# Tuning a helical minibinder against a bacterial effector-binding domain

The target is an effector-binding domain protein of the bacterial transcription activator type, from Pseudomonadota: MTKNIVGSSTELQVTTEHMNVSDSSNNRKIFNLWRHFMMNNYRKLLPYCVDENIIALEEPITRNHIRKWAAIEIASNAEYSTQTDCLEKLTINGEYFGFIHTGTALQFNQVYQQAIDYLRNNNIKIDENRPRLEIMHRDYLPDNPLSKEEFWIPIIM

The starting binder has 73 residues in three helices: SREALEKALDALLDAFLKILDDLNKNGDDDDDTIKKAKEAMFIAFDKILKKFVDDDDEKRDIKRWFFKFFRTV

Predicted complex (target, then binder):
Amino acid sequence: MTKNIVGSSTELQVTTEHMNVSDSSNNRKIFNLWRHFMMNNYRKLLPYCVDENIIALEEPITRNHIRKWAAIEIASNAEYSTQTDCLEKLTINGEYFGFIHTGTALQFNQVYQQAIDYLRNNNIKIDENRPRLEIMHRDYLPDNPLSKEEFWIPIIM
Amino acid sequence: SREALEKALDALLDAFLKILDDLNKNGDDDDDTIKKAKEAMFIAFDKILKKFVDDDDEKRDIKRWFFKFFRTV
């Protein structure tokens, strides 16, 4: 897989002990990340995009920190001509295993765990050092049980 | 209208986070109870969109990104 990503990101501190409820700051950061990107940047980027899909990334930074992205895919060598200084570029490379979830957003966590279990049961090693991707196309509606999204997990061959 | 939309979405977020905090404090934060709270938040979110957003393309864009919040909690 090769994808050229443009978006904005925020760094989150993660713990292994407790539920997201105790991390109201992280939830606020993720909410503000998406609101700002989608309300201020997304439509300006559309002329440069390969499609209208939006991409959520989770980038490992340290064992205690991750970087979340709100992003789109641009064409190879496309020049981003707007004056936004808040946007960043990232290139996604290497081997990925792709999955499709059909259903609502409420079912996603279970489906994601099934995908992780599938990889492990088949001795496919997950690369913990590369970003994980979730791809939502324009027709995706999180409350529609017929909606589809892709999620891509980096693997070591 | 955009300012009113953003204020309504911020208020929804604050209310939802308070509900989750209260569930955690009372020991009622099991997966099924959190799932029901998320469903209630989604219903309120849809009402906000219907009230403040006329453009169907804008509604779709907002709906797509709002689901990321569901997965954080």

Helix 1 of the binder lies along a helical stretch of the target that presents N27, R28, F31, R35 and M39. Helix 3 runs between this stretch and the target's E134 to P142 segment, while helix 2 touches the target's P142 and D143.

All structures and outcomes here come from computation rather than from an assay. Each variant is compared with the baseline, the best design up to that point, and mutations always refer to the binder.

## Helix 3 and the neighboring face of helix 1

The first variant is R64H. The binder's R64 hydrogen bonds to target Y42 and to the backbone of E52, M136 and H137, and packs against I54, R138 and Y140. Predicted binding is weaker with histidine. The ring still packs here, but bonds instead to the backbone of target R138 and Y140, probably because it lacks arginine's reach and spread of hydrogen bond donors.

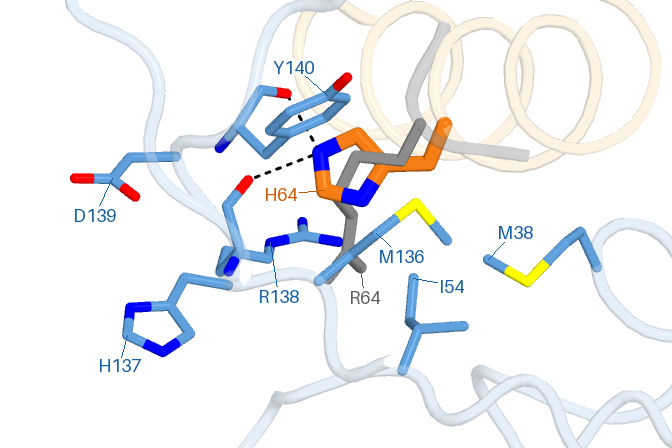
R64H near target I54, M136, R138 and Y140, with the old side chain gray, the new one orange and target residues blue. These views use one predicted model apiece and draw its polar contacts as dashes; a bond that most other predictions lack is treated as absent in the text.

L9V/L13S/K68A shortens three side chains. L9 grazes target F31 and M39, L13 rests on target R28 and F31, and K68 lies against target W34, A56 and M136 while forming a salt bridge with E134. The calculation disfavors the combination. S13 loses target R28, and A68 loses A56 and the salt bridge. Either loss could contribute, but the mutations cannot be judged separately.

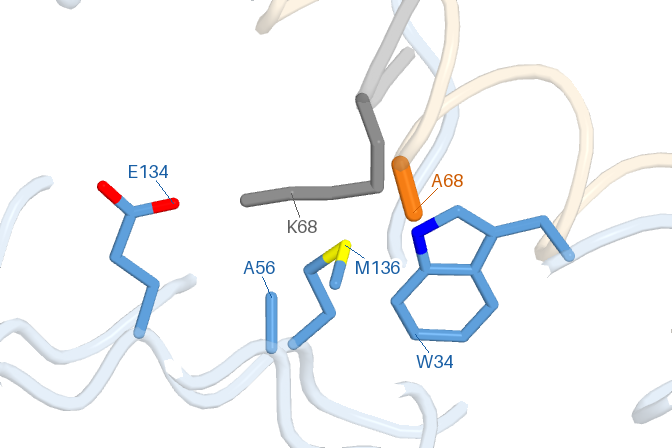
K68A with target W34, A56, E134 and M136.

F69M replaces a ring that packs against target N27 and F31. Predicted binding is essentially unchanged, and the baseline stays. Methionine keeps both partners and adds target I30, suggesting that a flexible nonpolar chain can stand in for the ring.

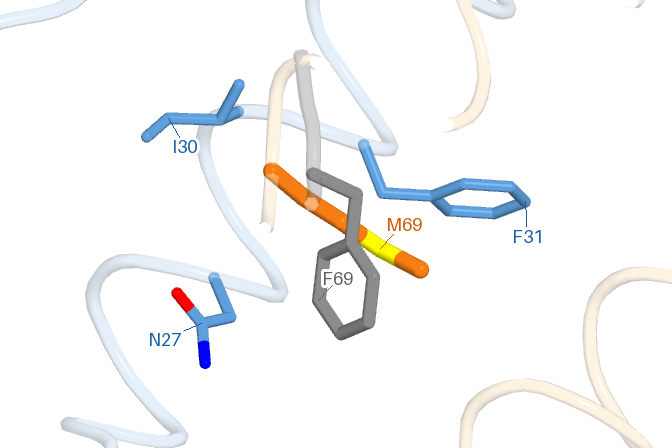
F69M with target N27, I30 and F31.

L13F/K63F/K68L alters the leucine on target R28 and F31, a lysine on target L141, and the lysine paired with target E134. It is predicted to impair binding. F13 adds target N27 and F63 adds P142, but L68 keeps only W34 and M136. The missing salt bridge may outweigh the added packing, although this variant cannot establish that.

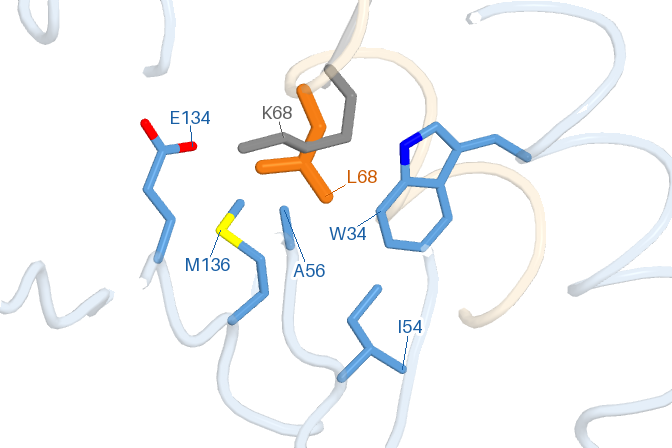
K68L with target W34, A56, E134 and M136.

W65I changes the tryptophan nestled among target F31, W34, R35 and M38. The calculation finds little difference, so W65 remains. Isoleucine touches the same residues, which may explain why it is tolerated in this background.

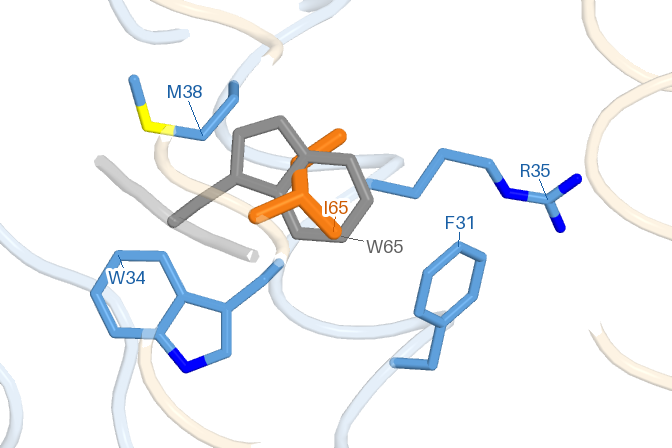
W65I with target F31, W34, R35 and M38.

L13R/R64L/K68V changes the leucine beside target R28, the arginine bonded to the target backbone, and the lysine that meets target E134. Predicted binding is weaker. R13 gains a hydrogen bond to target N32 but brings positive charge close to R28 and R35. L64 and V68 preserve some packing and none of the polar interactions, so all three mutations are plausible liabilities.

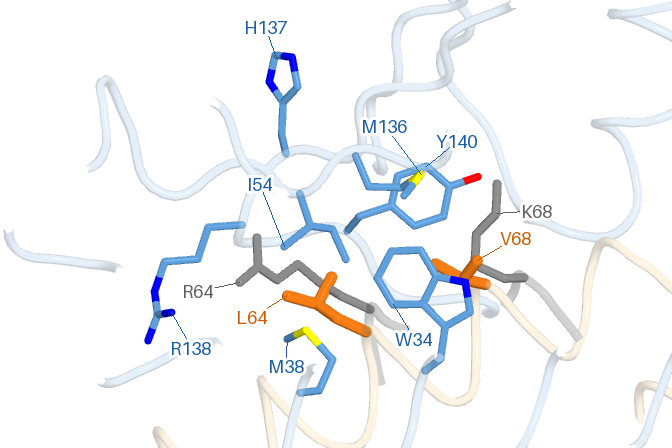
R64L and K68V with target W34, I54, M136, R138 and Y140.

In L13Y/W65Q/R71L, the first two positions share target F31, while R71 packs on target F108 and pairs with E134. This set is disfavored by the calculation. Y13 bonds to the backbone of target N27, but Q65 loses F31 and R35, and L71 only brushes A105. The losses along helix 3 are a likely cause, though none is isolated.

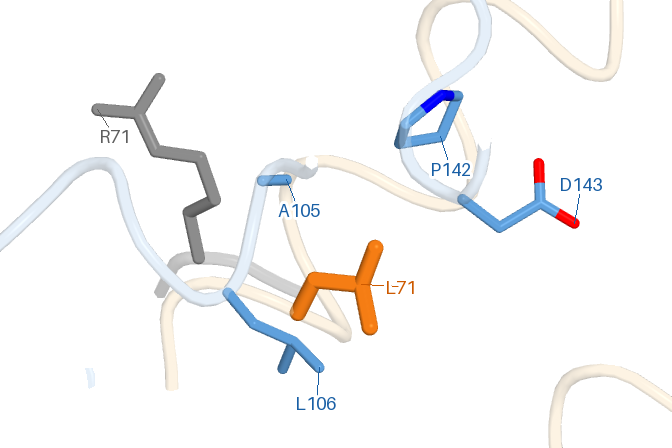
R71L near target A105, L106, P142 and D143, with the old binder laid onto the new pose.

## The target's S22 to M39 stretch

L17Q changes a helix 1 leucine that leans on target N27. It is predicted to improve binding and becomes the baseline. Glutamine hydrogen bonds to target N27 and the backbone of S22, and packs against S24. An amide seems to suit this polar patch because it offers hydrogen bonds that leucine cannot.

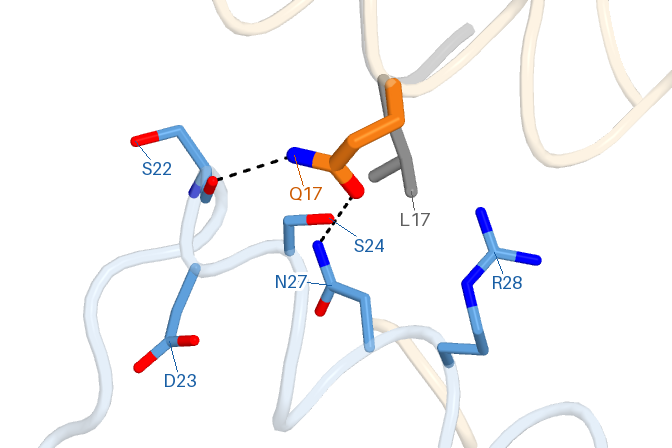
L17Q with target S22, S24 and N27.

W65I is now made on the L17Q baseline, where the tryptophan still meets target F31, W34, R35 and M38. This time predicted binding is weaker. Isoleucine again keeps those partners, so its own contacts do not explain the difference, although the binder's R64 loses its hydrogen bond to target Y42. A mutation tolerated in one background need not be tolerated in another.

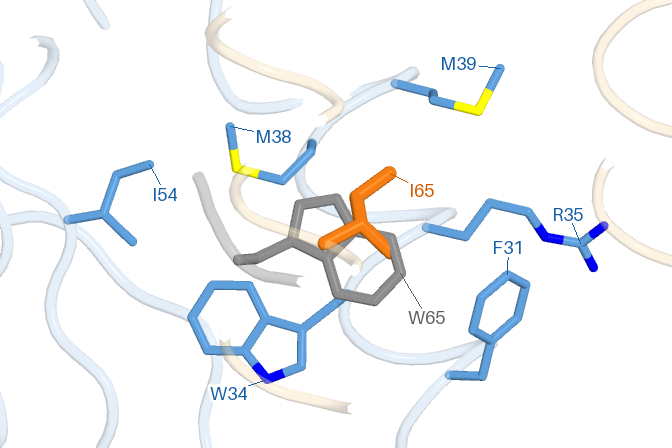
W65I on the L17Q baseline, with target F31, W34, R35 and M38.

M41H alters a helix 2 methionine that only skims target F31. The calculation disfavors it. Histidine makes no lasting contact with the target, and so small a loss hardly explains the result. A polar ring might disturb packing among the binder's own helices.

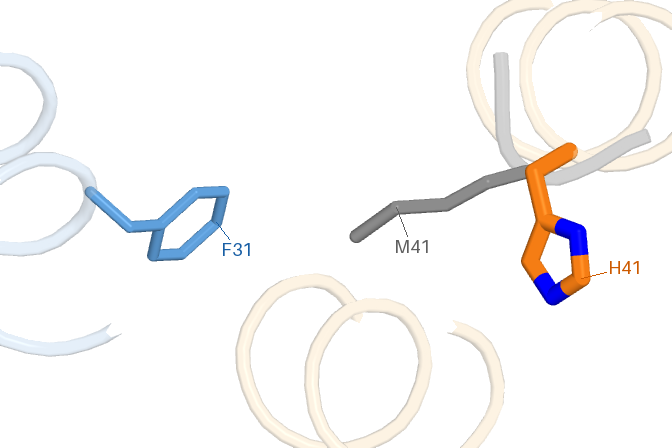
M41H with target F31.

L13F, now alone, replaces the leucine on target R28 and F31. Predicted binding is much stronger, and the mutation joins L17Q in the baseline. Phenylalanine keeps both partners and extends to target N27, so its broad face probably covers this surface more fully. The earlier L13F/K63F/K68L result therefore likely reflects the accompanying mutations: a useful change can be hidden in a combination.

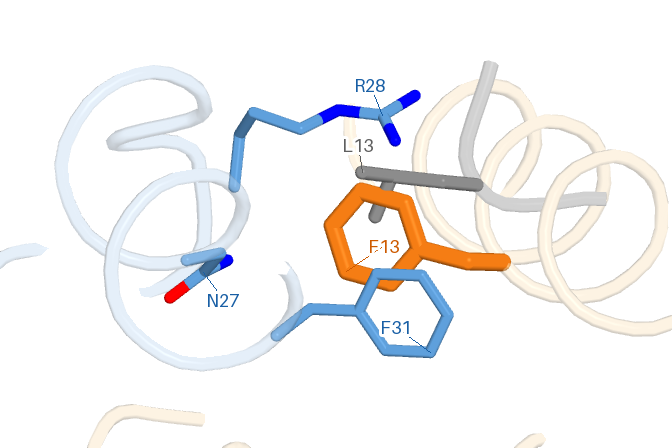
L13F with target N27, R28 and F31.

## Helix 3 beside the target's M136 to P142 segment

F67V changes a ring that, in this baseline, packs against target P142. It is predicted to impair binding severely. Valine actually touches more residues, adding target A105, M136 and Y140, so the contacts give no simple explanation. A small, branched side chain may fill the space poorly or support the helix less well.

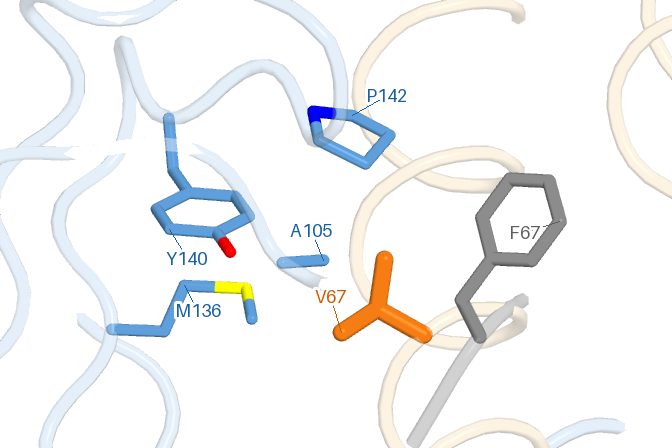
F67V with target A105, M136, Y140 and P142.

R64Q/F66L/V73A alters the hydrogen-bonding arginine, a ring on target F31, and the terminal valine, which lightly touches target N27 and N109. Predicted binding is far weaker. Q64 bonds to the backbone of target H137 and Y140 but loses Y42, E52 and M136, while L66 and A73 make only glancing contact. Position 64 is a reasonable suspect given R64H, though the other mutations may contribute.

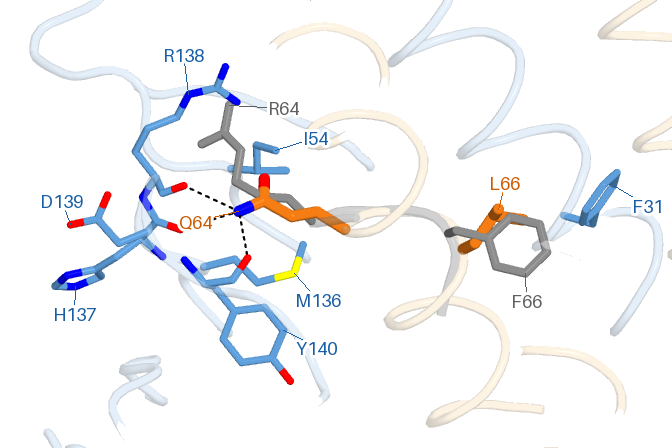
R64Q and F66L with target F31, M136, H137 and Y140.

## The interface rim and the middle of helix 3

D10E/D28K/T72N spans the binder. D10 forms salt bridges with target R28 and R35, D28 sits in a loop without steady target contact, and T72 packs on target M19 and I30 and bonds to N27. The calculation favors this variant, and all three mutations enter the baseline.

E10 trades the salt bridges for packing on target F31, K28 makes no steady contact, and N72 keeps the packing without the hydrogen bond. Elsewhere, the binder's E6 regains its salt bridge with target R35, D29 meets target V21, and R64 bonds to the target H137 backbone. The gain may be indirect, and no single mutation can be credited.

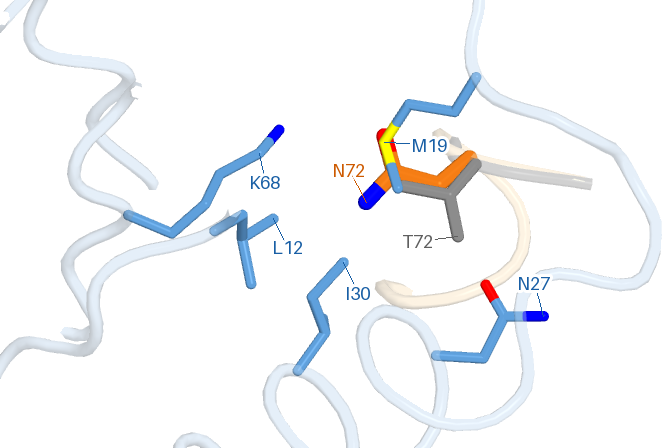
T72N with target M19, N27 and I30.

W65M replaces the tryptophan among target F31, W34, R35 and M38 with a flexible chain. The calculation strongly disfavors it. Methionine keeps W34 and M38 but turns from F31 and R35 toward target F37, Y42 and I54. Isoleucine, which held the original partners, cost less in earlier backgrounds, so nonpolar character alone appears insufficient and shape probably matters.

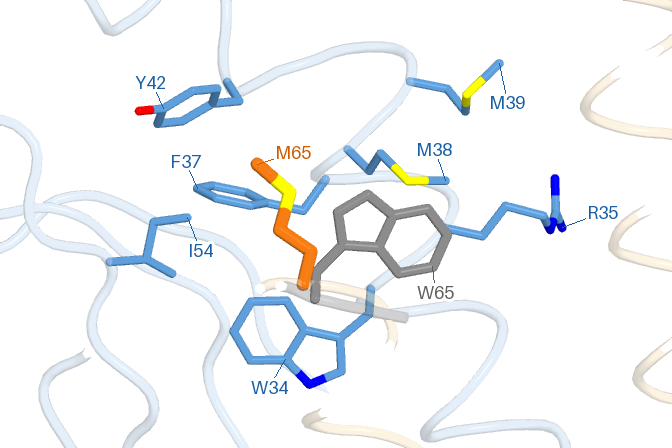
W65M with target W34, F37, M38, Y42 and I54.

E58L changes a glutamate in marginal contact with target R43. Predicted binding stays about the same, and E58 is retained. Leucine packs against target M39, but extra nonpolar contact at this edge seems to add little.

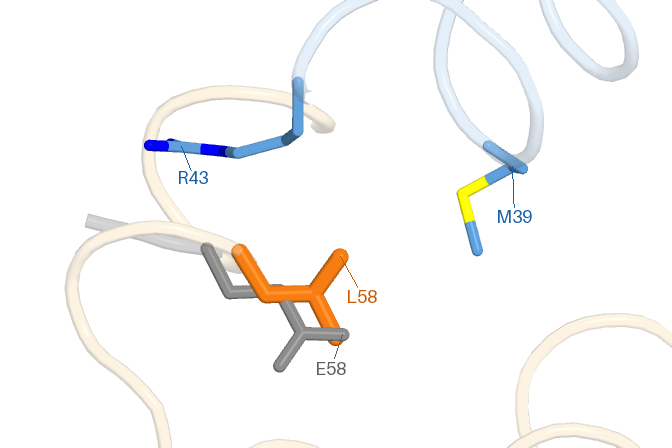
E58L with target M39 and R43.

R64A removes the side chain that bonds to target Y42 and the backbone of E52, M136 and H137. Predicted binding is much weaker. Alanine touches only target M38, and although the binder's R60 takes up contacts with target I54 and H137, it apparently cannot compensate. Together with R64H, this suggests that the site needs arginine's length and hydrogen bonding.

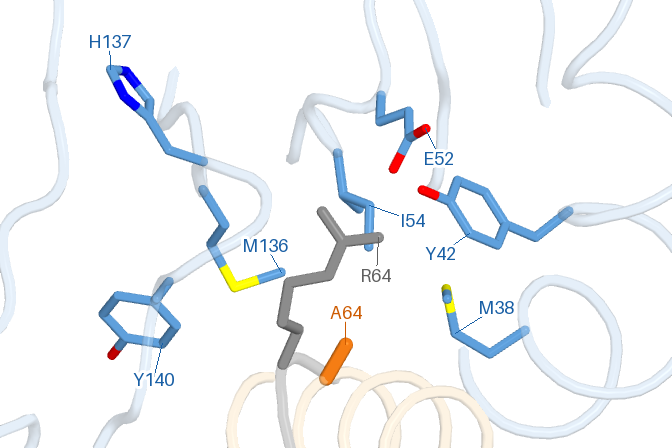
R64A with target M38, Y42, E52, I54, M136 and H137.

## What the target wants from a binder

The best design carries D10E/L13F/L17Q/D28K/T72N. It has a confidently modelled interface and much stronger predicted binding than the start: SREALEKALEALFDAFQKILDDLNKNGKDDDDTIKKAKEAMFIAFDKILKKFVDDDDEKRDIKRWFFKFFRNV

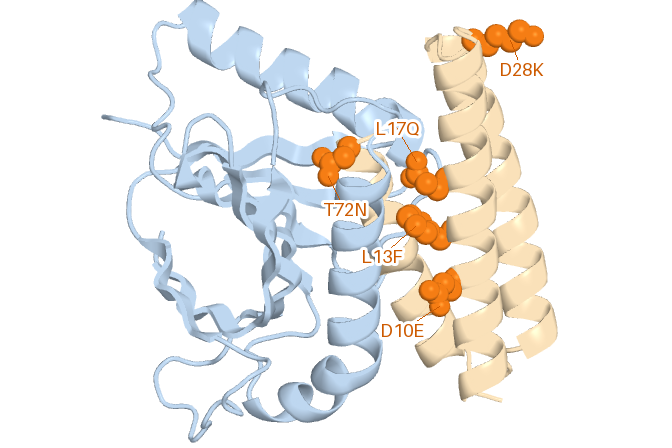
The final complex, with the target pale blue, the binder pale orange and side chains that differ from the start shown as orange spheres.

On helix 1, the predictions favor phenylalanine at position 13, covering target N27, R28 and F31, and glutamine at 17, against the polar patch around target S24 and N27. E10 is supported only together with K28 and N72.

On helix 3, they favor arginine at 64 to reach the target's backbone, tryptophan at 65 to span target F31, W34, R35 and M38, and phenylalanine at 67 beside target P142. The binder's K68 and R71 both pair with target E134. Every variant removing either charge is disfavored, but always alongside other mutations, so the case for keeping them is less direct. Position 69 tolerates methionine and position 58 tolerates leucine.

The predictions argue against shrinking positions 64, 65 or 67, against histidine at 41, and more tentatively against positive charge near target R28 and R35. Additional contacts alone are a poor guide: the calculation favors side chains whose shape and polarity match the patch they meet.